The target is the corrinoid adenosyltransferase of Candidatus Curtissbacteria.

Target sequence: MDSGQVLRPRSGPFKDREFNRTARMTKQKLIIKKLLRIQSELFVLGADLATPADVKTKVPRITKRYITRLEEEIDSWSDKLPKLRNFILPGGNKVGSKLHLARSVVRRAERAIVDLNRQEKINQNVLIYTNRLSDWFFVAARYINKLENIRENIWKGRG

Starting minibinder sequence: MEEFLERFEEIREAFGRIWAISENFPDPEDRKRMRKGVLIAAVIMFAIQVVKREIPKDINGDDDDDDDEDKILEAIAEMLEEFEDEDED

Predicted complex (target, then binder):
């Protein structure tokens, strides 16, 4: 497990800082878009929790599609991340630190939902969604921190 | 501490229409469940707002993110209206 990640700078000059800046900005904008979608999904989650699971209603409910969308995003980022090992992780930059904070909040919310489920039947997809959302924030934090590390590797070539 | 409370209050007010709907439930246990669901969602929403504030917007100063937020708020408002109509028979 202690094998280091093999990072190779690409041959040739990686001096196109405009290209690298544009790629980072695109990744950050993508994260904002996903966060806005998740905010919309959280309104559905709130309404779902407020309505007993066995009541037929027009209230929108968390479906499996909400869950698989999170899972696909988690997998997409995880494919670009090294396996977990002994490297310095949390709080590397401000965005990453806040994503870890959000994960902690979601884990607390999951415990509250578990408690509610023990007392009243709820839509089980809400539990699964909240669990996957916690992982989503964790992987997003790792991904954002990795983007900064890639930029630093190229930069140090100036000695 | 006060900055955290201000952010939480902003999120609570954004969920205020859902909270107001809970007052239409005569059963106290239904009101309690409604309010707990709102609070759980609001707390997660607050954490997302904290993350969004840390992502720089200096790149262009453009209003693109504002347009997307407006569309989301409109969709949420429409969902809330459908939720309220469910009790009207």
């Amino acid at each position: 497990m202690d094998s280091g990640q093999v990072l190779r700078p690409r041959s040739g000059p990686f001096k196109d800082r405009e290209f690298n800046r544009t790629a980072r900005m695109t990744k950050q904008k993508l994260i904002i878009k996903k966060l806005l979608r998740i905010q919309s999904e959280l309104f559905v989650l709130g309404a779902d929790l407020a309505t007993p699971a066995d009541v037929k209603t027009k209230v929108p409910r968390i479906t499996k599609r909400y869950i698989t969308r999170l899972e696909e995003e988690i997998d997409s980022w995880s494919d670009k991340l090294p396996k977990l090992r002994n490297f310095i992780l949390p709080g590397g930059n401000k965005v990453g630190s806040k994503l870890h904070l959000a994960r902690s909040v979601v884990r607390r919310a999951e415990r509250a939902i578990v408690d509610l489920n023990r007392q009243e039947k709820i839509n089980q997809n809400v539990l699964i969604y909240t669990n996957r959302l916690s992982d989503w924030f964790f992987v997003a934090a790792r991904y954002i921190n990795k983007l900064e590390n890639i930029r630093e590797n190229i930069w140090k070539g100036r000695g | 501490m006060e900055e955290f409370l201000e952010r939480f209050e902003e999120i609570r007010e954004a969920f205020g229409r859902i909270w107001a709907i809970s007052e239409n439930f005569p059963d106290p246990e239904d009101r309690k469940r409604m309010r707990k669901g709102v609070l759980i969602a609001a707390v997660i929403m607050f954490a997302i707002q904290v993350v969004k504030r840390e992502i720089p917007k200096d790149i262009n100063g453009d209003d693109d993110d504002d347009d997307d937020e407006d569309k989301i708020l409109e969709a949420i408002a429409e969902m809330l209206e459908e939720f309220e109509d469910e009790d009207e028979d």

Every structure and every effect on binding described here is a computed prediction, not a measurement.

The binder's Ile55 sits in a loop, resting against the target's Gln28, Ile32 and Val95. Gain, loss or no change from isoleucine 55 to leucine? Essentially no change is predicted. Leucine touches the same residues, so this patch seems to accept either hydrophobic shape. The starting design remains the running best.

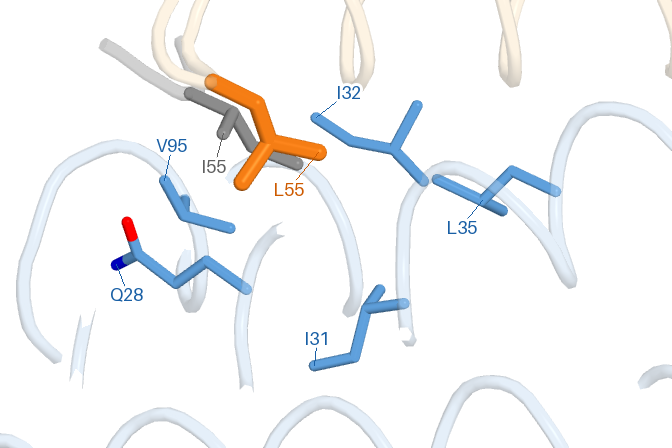
Isoleucine 55 to leucine, with the old side chain gray, the new one orange, and target residues including Gln28, Ile32 and Val95 blue. The close-ups each come from a single predicted structure, whose polar contacts are dashed; the text follows the consensus of the predictions, so the two can differ.

The binder's Asp65 is a loop residue with no lasting target contact. Do you think aspartate 65 to asparagine leaves the target bound more firmly than the running best does? No, about as firmly, by prediction. Small contacts appear elsewhere, with the target's Pro52 and Leu116, but asparagine also stays clear of the interface, which probably explains why losing the charge matters little. The replacement is not kept.

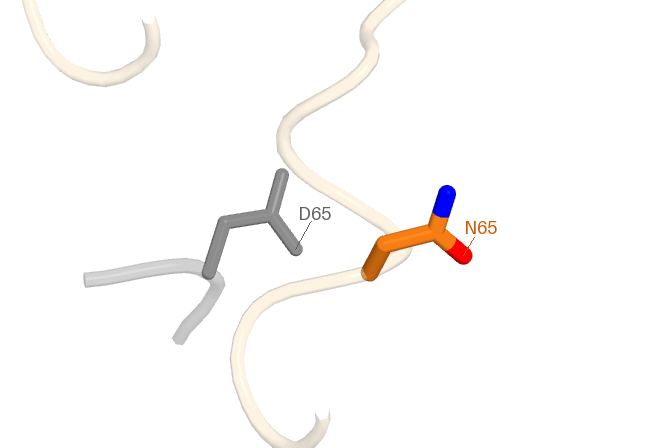
Aspartate 65 to asparagine, with the old binder laid onto the new pose and no target residue near enough to draw.

Lys36, in the binder's second helix, leans on the target's Leu116. True or false: compared with the running best, lysine 36 to valine changes binding very little? False; predicted binding deteriorates sharply, and the mutant cannot be placed reliably on the target. Short, branched valine may lack the reach of lysine's hydrocarbon stem, and it is less at home in a helix. Lysine stays.

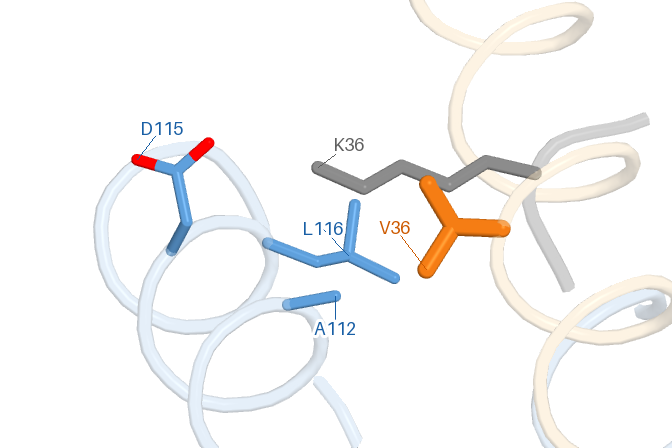
Lysine 36 to valine beside the target's Ala112, Asp115 and Leu116.

At the end of that helix, the binder's Glu54 lies against the target's Lys94, Val95 and Lys98. So, glutamate 54 to aspartate: good idea or bad idea for binding? Neither, really. Modelled binding holds steady. Aspartate keeps those neighbors and forms a salt bridge with Lys98, but changes elsewhere, including lost contacts with the target's Leu35 and Ile38, may offset it. The running best is unchanged.

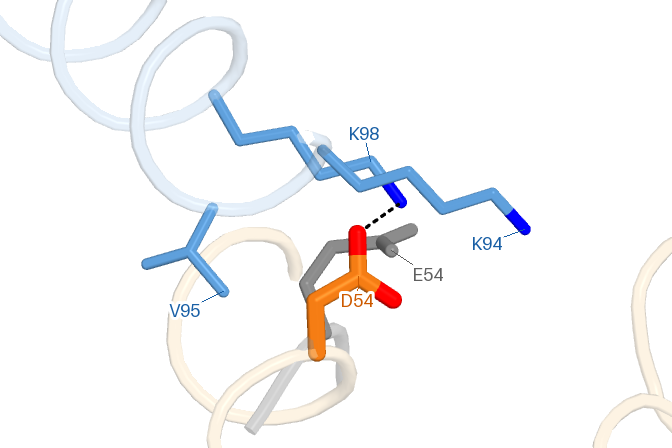
Glutamate 54 to aspartate among the target's Lys94, Val95 and Lys98.

Glu86, in the binder's tail, has no regular partner on the target. Is glutamate 86 to valine likely to make the binder stickier? No, predicted binding is about the same. Valine finds no partner either, and a hydrophobic side chain presumably adds little with nothing to bury itself against. This mutant is set aside.

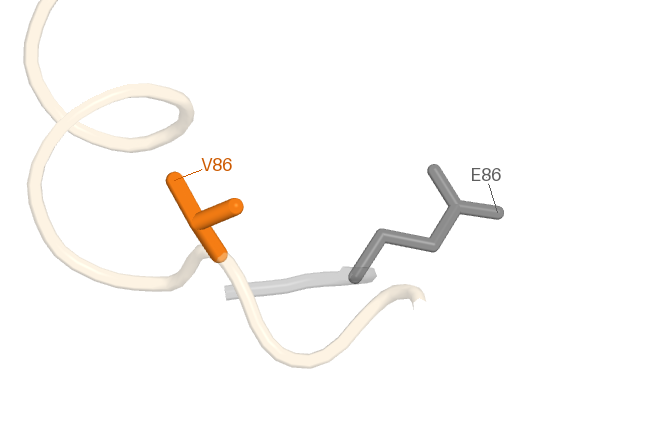
Glutamate 86 to valine, with the old binder laid onto the new pose and no target residue within drawing range.

The binder's Ile18, in the first helix, makes no consistent target contact, while its Gly37, in the second, just grazes the target's Gly46 and Leu49. Would you say a mutant combining isoleucine 18 to arginine with glycine 37 to alanine binds less or more avidly than the running best? More avidly, according to the prediction, and it becomes the running best.

Ala37 settles against the target's Leu49 and Ala50, while Arg18 has no steady partner. The binder also shifts, bringing its Trp19 to the target's Ala47 and its Asp58 into a hydrogen bond with the target's Gln28. Alanine's methyl group may fill a gap and steady the helix, but neither replacement was tried alone, so neither can claim the credit.

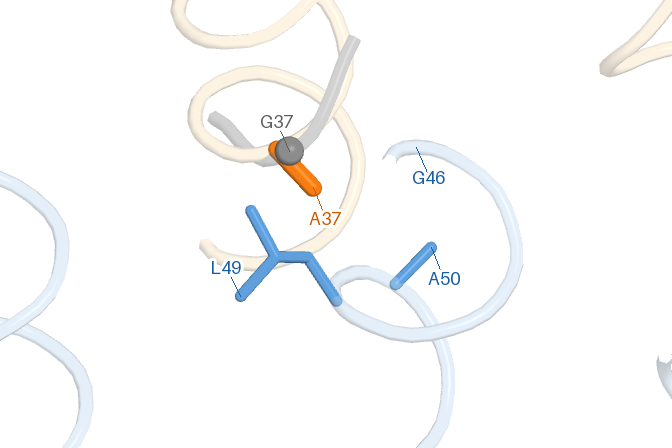
Glycine 37 to alanine facing the target's Gly46, Leu49 and Ala50.

The binder's Ile11, in the first helix, has no stable hold on the target, whereas its Val51, in the second, nestles among the target's Leu35, Lys98 and Leu99. Gain, loss or no change from isoleucine 11 to alanine plus valine 51 to alanine? A large predicted loss, with no dependable bound arrangement. Trimming Val51 could leave a hollow at the interface, and trimming Ile11 could loosen the binder's own fold. Neither is carried forward.

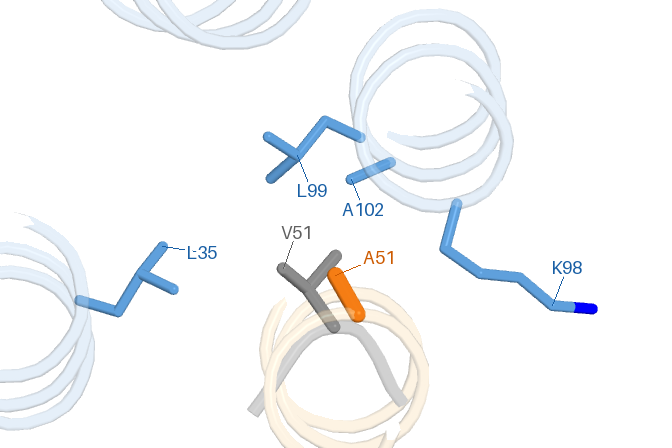
Valine 51 to alanine near the target's Leu35, Lys98, Leu99 and Ala102.

Midway along the second helix, the binder's Ala41 only brushes the target's Leu42, Leu45 and Gly46. What is your sense: does alanine 41 to proline leave the target bound more firmly? Yes, more firmly in the prediction, and proline joins the running best.

Its ring now sits snugly against those same residues. The binder's Phe83 also reaches the target's Ala112, and its Glu84 pairs with the target's Arg108, although its Asp70 loses a salt bridge to the target's Lys98. Proline usually disrupts helices, but here the closer fit, perhaps helped by a bend, seems to outweigh that cost.

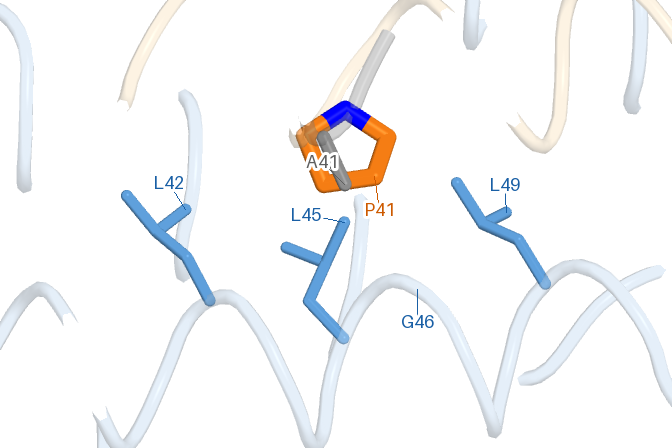
Alanine 41 to proline beside the target's Leu42, Leu45, Gly46 and Leu49.

The binder's Val51 now touches the target's Lys98 and Leu99. True or false: valine 51 to glutamate changes binding very little? False; computed binding deteriorates greatly, and no convincing complex emerges. Although Lys98 offers an opposite charge, the spot is largely hydrophobic, and burying a carboxylate there probably costs more than a salt bridge could repay. Valine is retained.

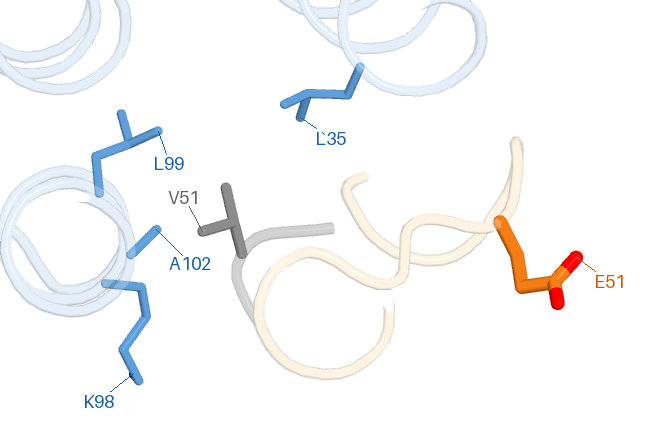
Valine 51 to glutamate, laid onto the earlier design's pose near the target's Leu35, Lys98, Leu99 and Ala102.

In the binder's third helix, Glu69 forms a salt bridge with the target's Lys98, and Leu80 rests on the target's Arg108. How about glutamate 69 to arginine with leucine 80 to phenylalanine: good idea or bad idea? Predicted binding drops, so the pair is left behind. Phe80 touches the target's Val105 as well as Arg108, but Arg69 puts a positive charge close to Lys98. Trading attraction for repulsion is a plausible cause, though the bulkier ring may contribute.

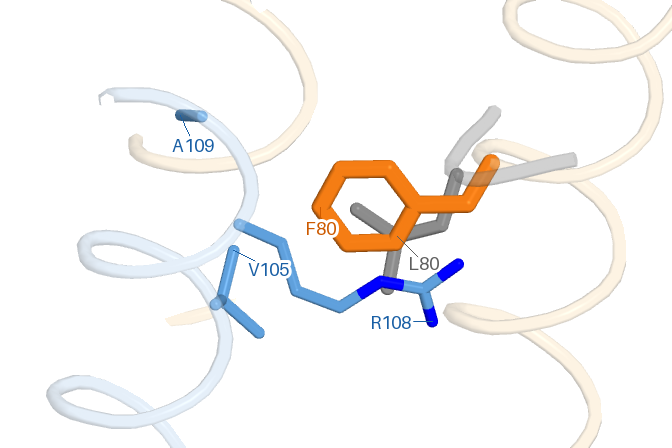
Leucine 80 to phenylalanine next to the target's Val105, Arg108 and Ala109.

Back in the binder's second helix, Arg33 lies on the target's Leu116, and Ile48 meets the target's Leu35, Gln39 and Phe137. Is arginine 33 to aspartate with isoleucine 48 to tryptophan likely to make the binder stickier? No, it is predicted to be far less sticky, and its position on the target becomes uncertain. Tryptophan may overfill the pocket, while aspartate gives up arginine's reach and may be repelled by the target's Glu120. Both are dropped.

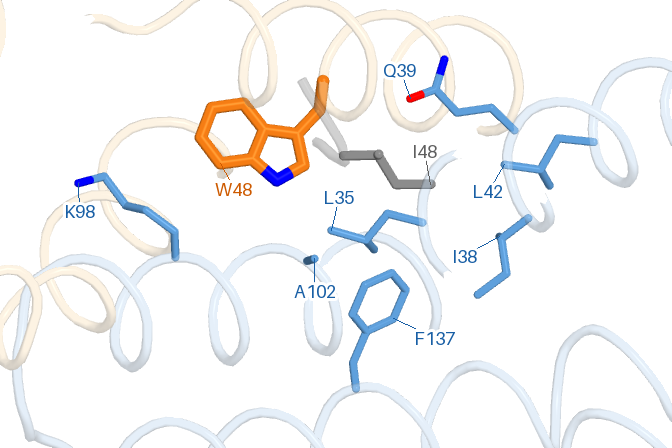
Isoleucine 48 to tryptophan, laid onto the earlier design's pose among target residues including Leu35, Gln39, Leu42 and Phe137.

Take the binder's Ile48 alone, still against the target's Leu35, Gln39 and Phe137. Can you tell whether the isoleucine 48 to leucine mutant binds less or more avidly than the running best? Much less avidly, by prediction, so it is not kept. Leucine preserves those contacts and adds the target's Ile38, while the binder's Phe83 leaves the target's Ala112. These small differences do not explain so large a loss.

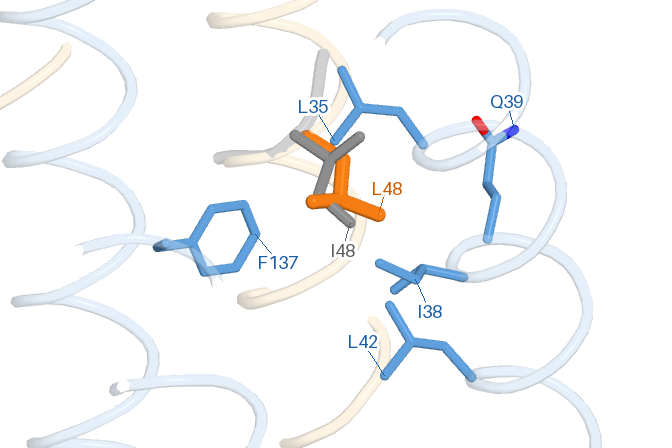
Isoleucine 48 to leucine with the target's Leu35, Ile38, Gln39, Leu42 and Phe137.

The binder's loop residue Ile55 covers the target's Gln28, Ile32 and Val95, and its Leu80 still touches the target's Arg108. Gain, loss or no change from isoleucine 55 to histidine plus leucine 80 to phenylalanine? A heavy computed loss, leaving no trustworthy picture of the complex. Polar histidine may suit this patch less well than isoleucine or leucine, but Phe80 has now appeared in two weaker-ranked mutants and could share the blame. The running best stands.

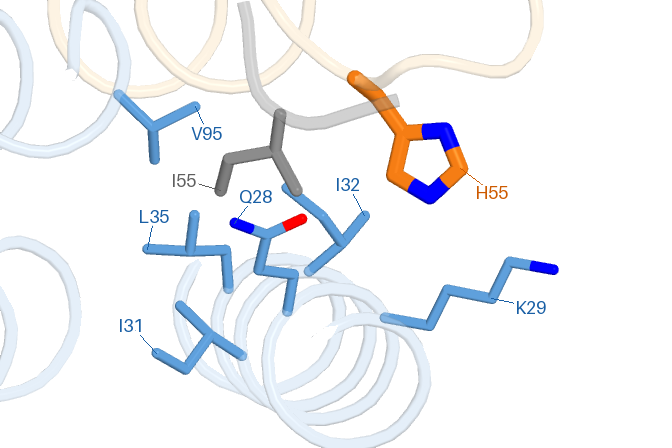
Isoleucine 55 to histidine near target residues including Gln28, Ile32 and Val95.

Consider again the binder's Ile48, bordered by the target's Leu35, Gln39 and Phe137. Would you expect isoleucine 48 to methionine to leave the target bound more firmly? Yes, more firmly as modelled, making this the running best. Methionine keeps those neighbors and extends to the target's Ile38 and Leu42, while the binder's Arg33 regains a hydrogen bond to the backbone of the target's Ala50. A flexible, unbranched chain may follow this pocket in a way that neither isoleucine nor leucine can.

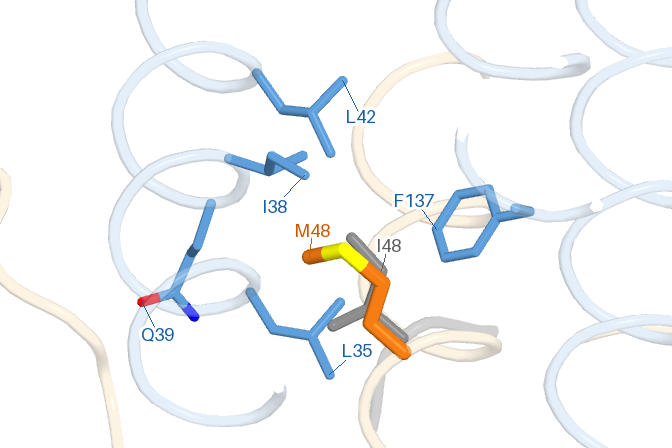
Isoleucine 48 to methionine with the target's Leu35, Ile38, Gln39, Leu42 and Phe137.

One helical turn away, the binder's Met45 spreads over the target's Gln39, Leu42 and Phe43. True or false: methionine 45 to serine changes binding very little? False; predicted binding improves, and serine is carried forward. It gives up methionine's packing for a hydrogen bond to Gln39. Meanwhile, the binder's Ala14 meets the target's Phe43, and its Arg18 hydrogen-bonds to that residue's backbone. The smaller side chain may both satisfy a polar neighbor and make room for the first helix.

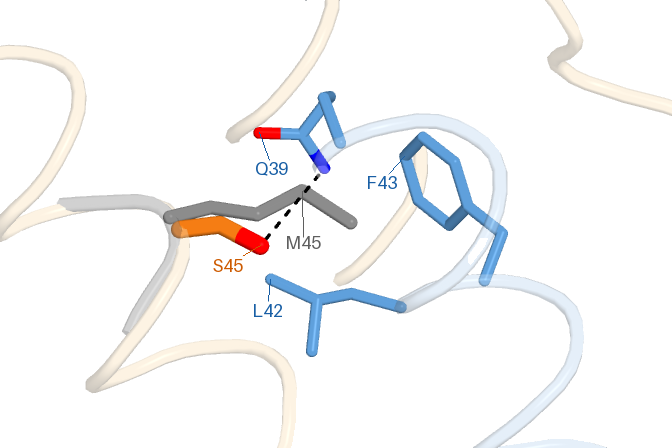
Methionine 45 to serine beside the target's Gln39, Leu42 and Phe43.

The binder's Phe8, in the first helix, has no persistent target contact, while its Met48 fills the pocket lined by the target's Leu35, Ile38, Gln39, Leu42 and Phe137. So, phenylalanine 8 to isoleucine with methionine 48 to threonine: good idea or bad idea? Modelled binding drops steeply, and neither is kept.

Threonine hydrogen-bonds to the target's Gln39 but no longer reaches Ile38 or Leu42. The binder's Ser45 loses its own bond to Gln39, and its Leu5 and Glu6 lose contacts too. An underfilled pocket may outweigh the contacts gained elsewhere, although replacing Phe8 could also disturb the binder's fold.

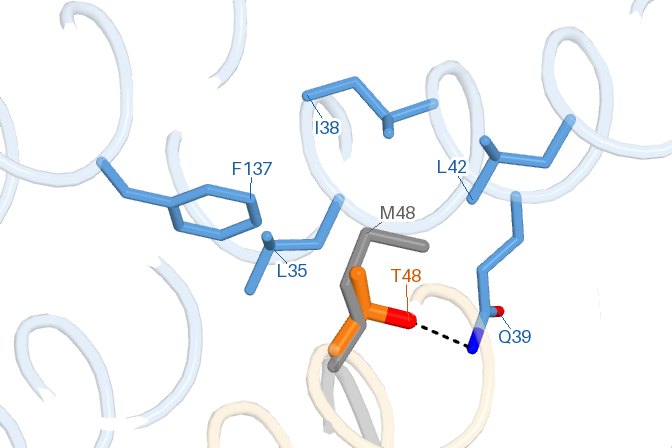
Methionine 48 to threonine with the target's Leu35, Ile38, Gln39, Leu42 and Phe137.

The binder's loop residue Ile59 touches the target's Met25, and its Glu84, in the third helix, forms a salt bridge with the target's Arg108. Is isoleucine 59 to glutamate with glutamate 84 to glutamine likely to make the binder stickier? No, it is expected to be far less sticky, and the pair is discarded. Neither new residue holds on to the target, and the binder's Leu5, Glu6 and Ile11 lose contacts as well. A hydrophobic contact and a charge pair vanish together, so either or both could be responsible.

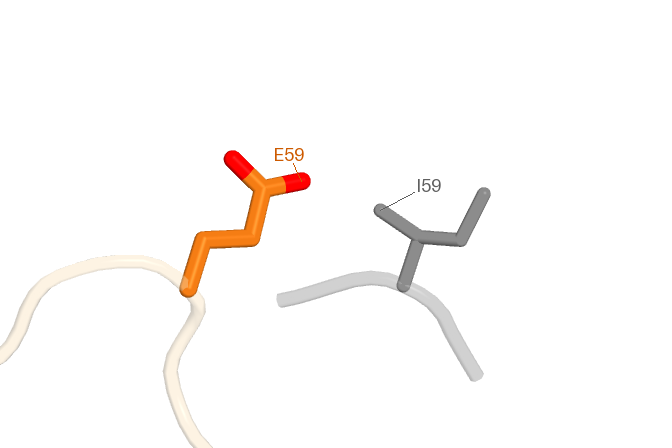
Isoleucine 59 to glutamate, with the old binder laid onto the new pose and no target residue close enough to show.

The overall best design carries isoleucine 18 to arginine, glycine 37 to alanine, alanine 41 to proline, methionine 45 to serine and isoleucine 48 to methionine. It is predicted to bind far better than the starting design, with a confidently modelled interface.

Final sequence: MEEFLERFEEIREAFGRRWAISENFPDPEDRKRMRKAVLIPAVISFAMQVVKREIPKDINGDDDDDDDEDKILEAIAEMLEEFEDEDED

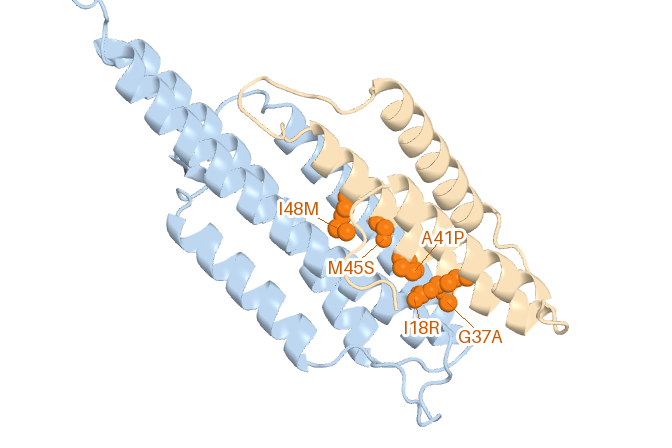
The whole final complex, with the target pale blue, the binder pale orange and the side chains that differ from the start as orange spheres.

What, then, does this target want? The predictions favor a largely hydrophobic second helix laid along the target's helices, with the binder's Ile40, Val43, Ile44, Ala47, Met48 and Val51 at the heart of the interface. Position 48 does best with flexible methionine. Compact residues suit the surface around the target's Gly46 and Leu49: proline at binder position 41, and alanine at 37, which was introduced only together with Arg18. At binder position 45, small, polar serine is favored opposite the target's Gln39.

Around that core, the favored binder keeps long, positive side chains at 33 and 36, aliphatic ones at 55, 59 and 80, and glutamates at 69 and 84 facing the target's Lys98 and Arg108, though most of this evidence comes from paired replacements. The predictions argue against valine at 36, leucine at 48 and glutamate at 51. Less conclusively, they also disfavor very large or small residues at 48, a smaller one at 51 and a positive charge at 69. Changes to loop positions away from the target, such as 65 and 86, are expected to offer little.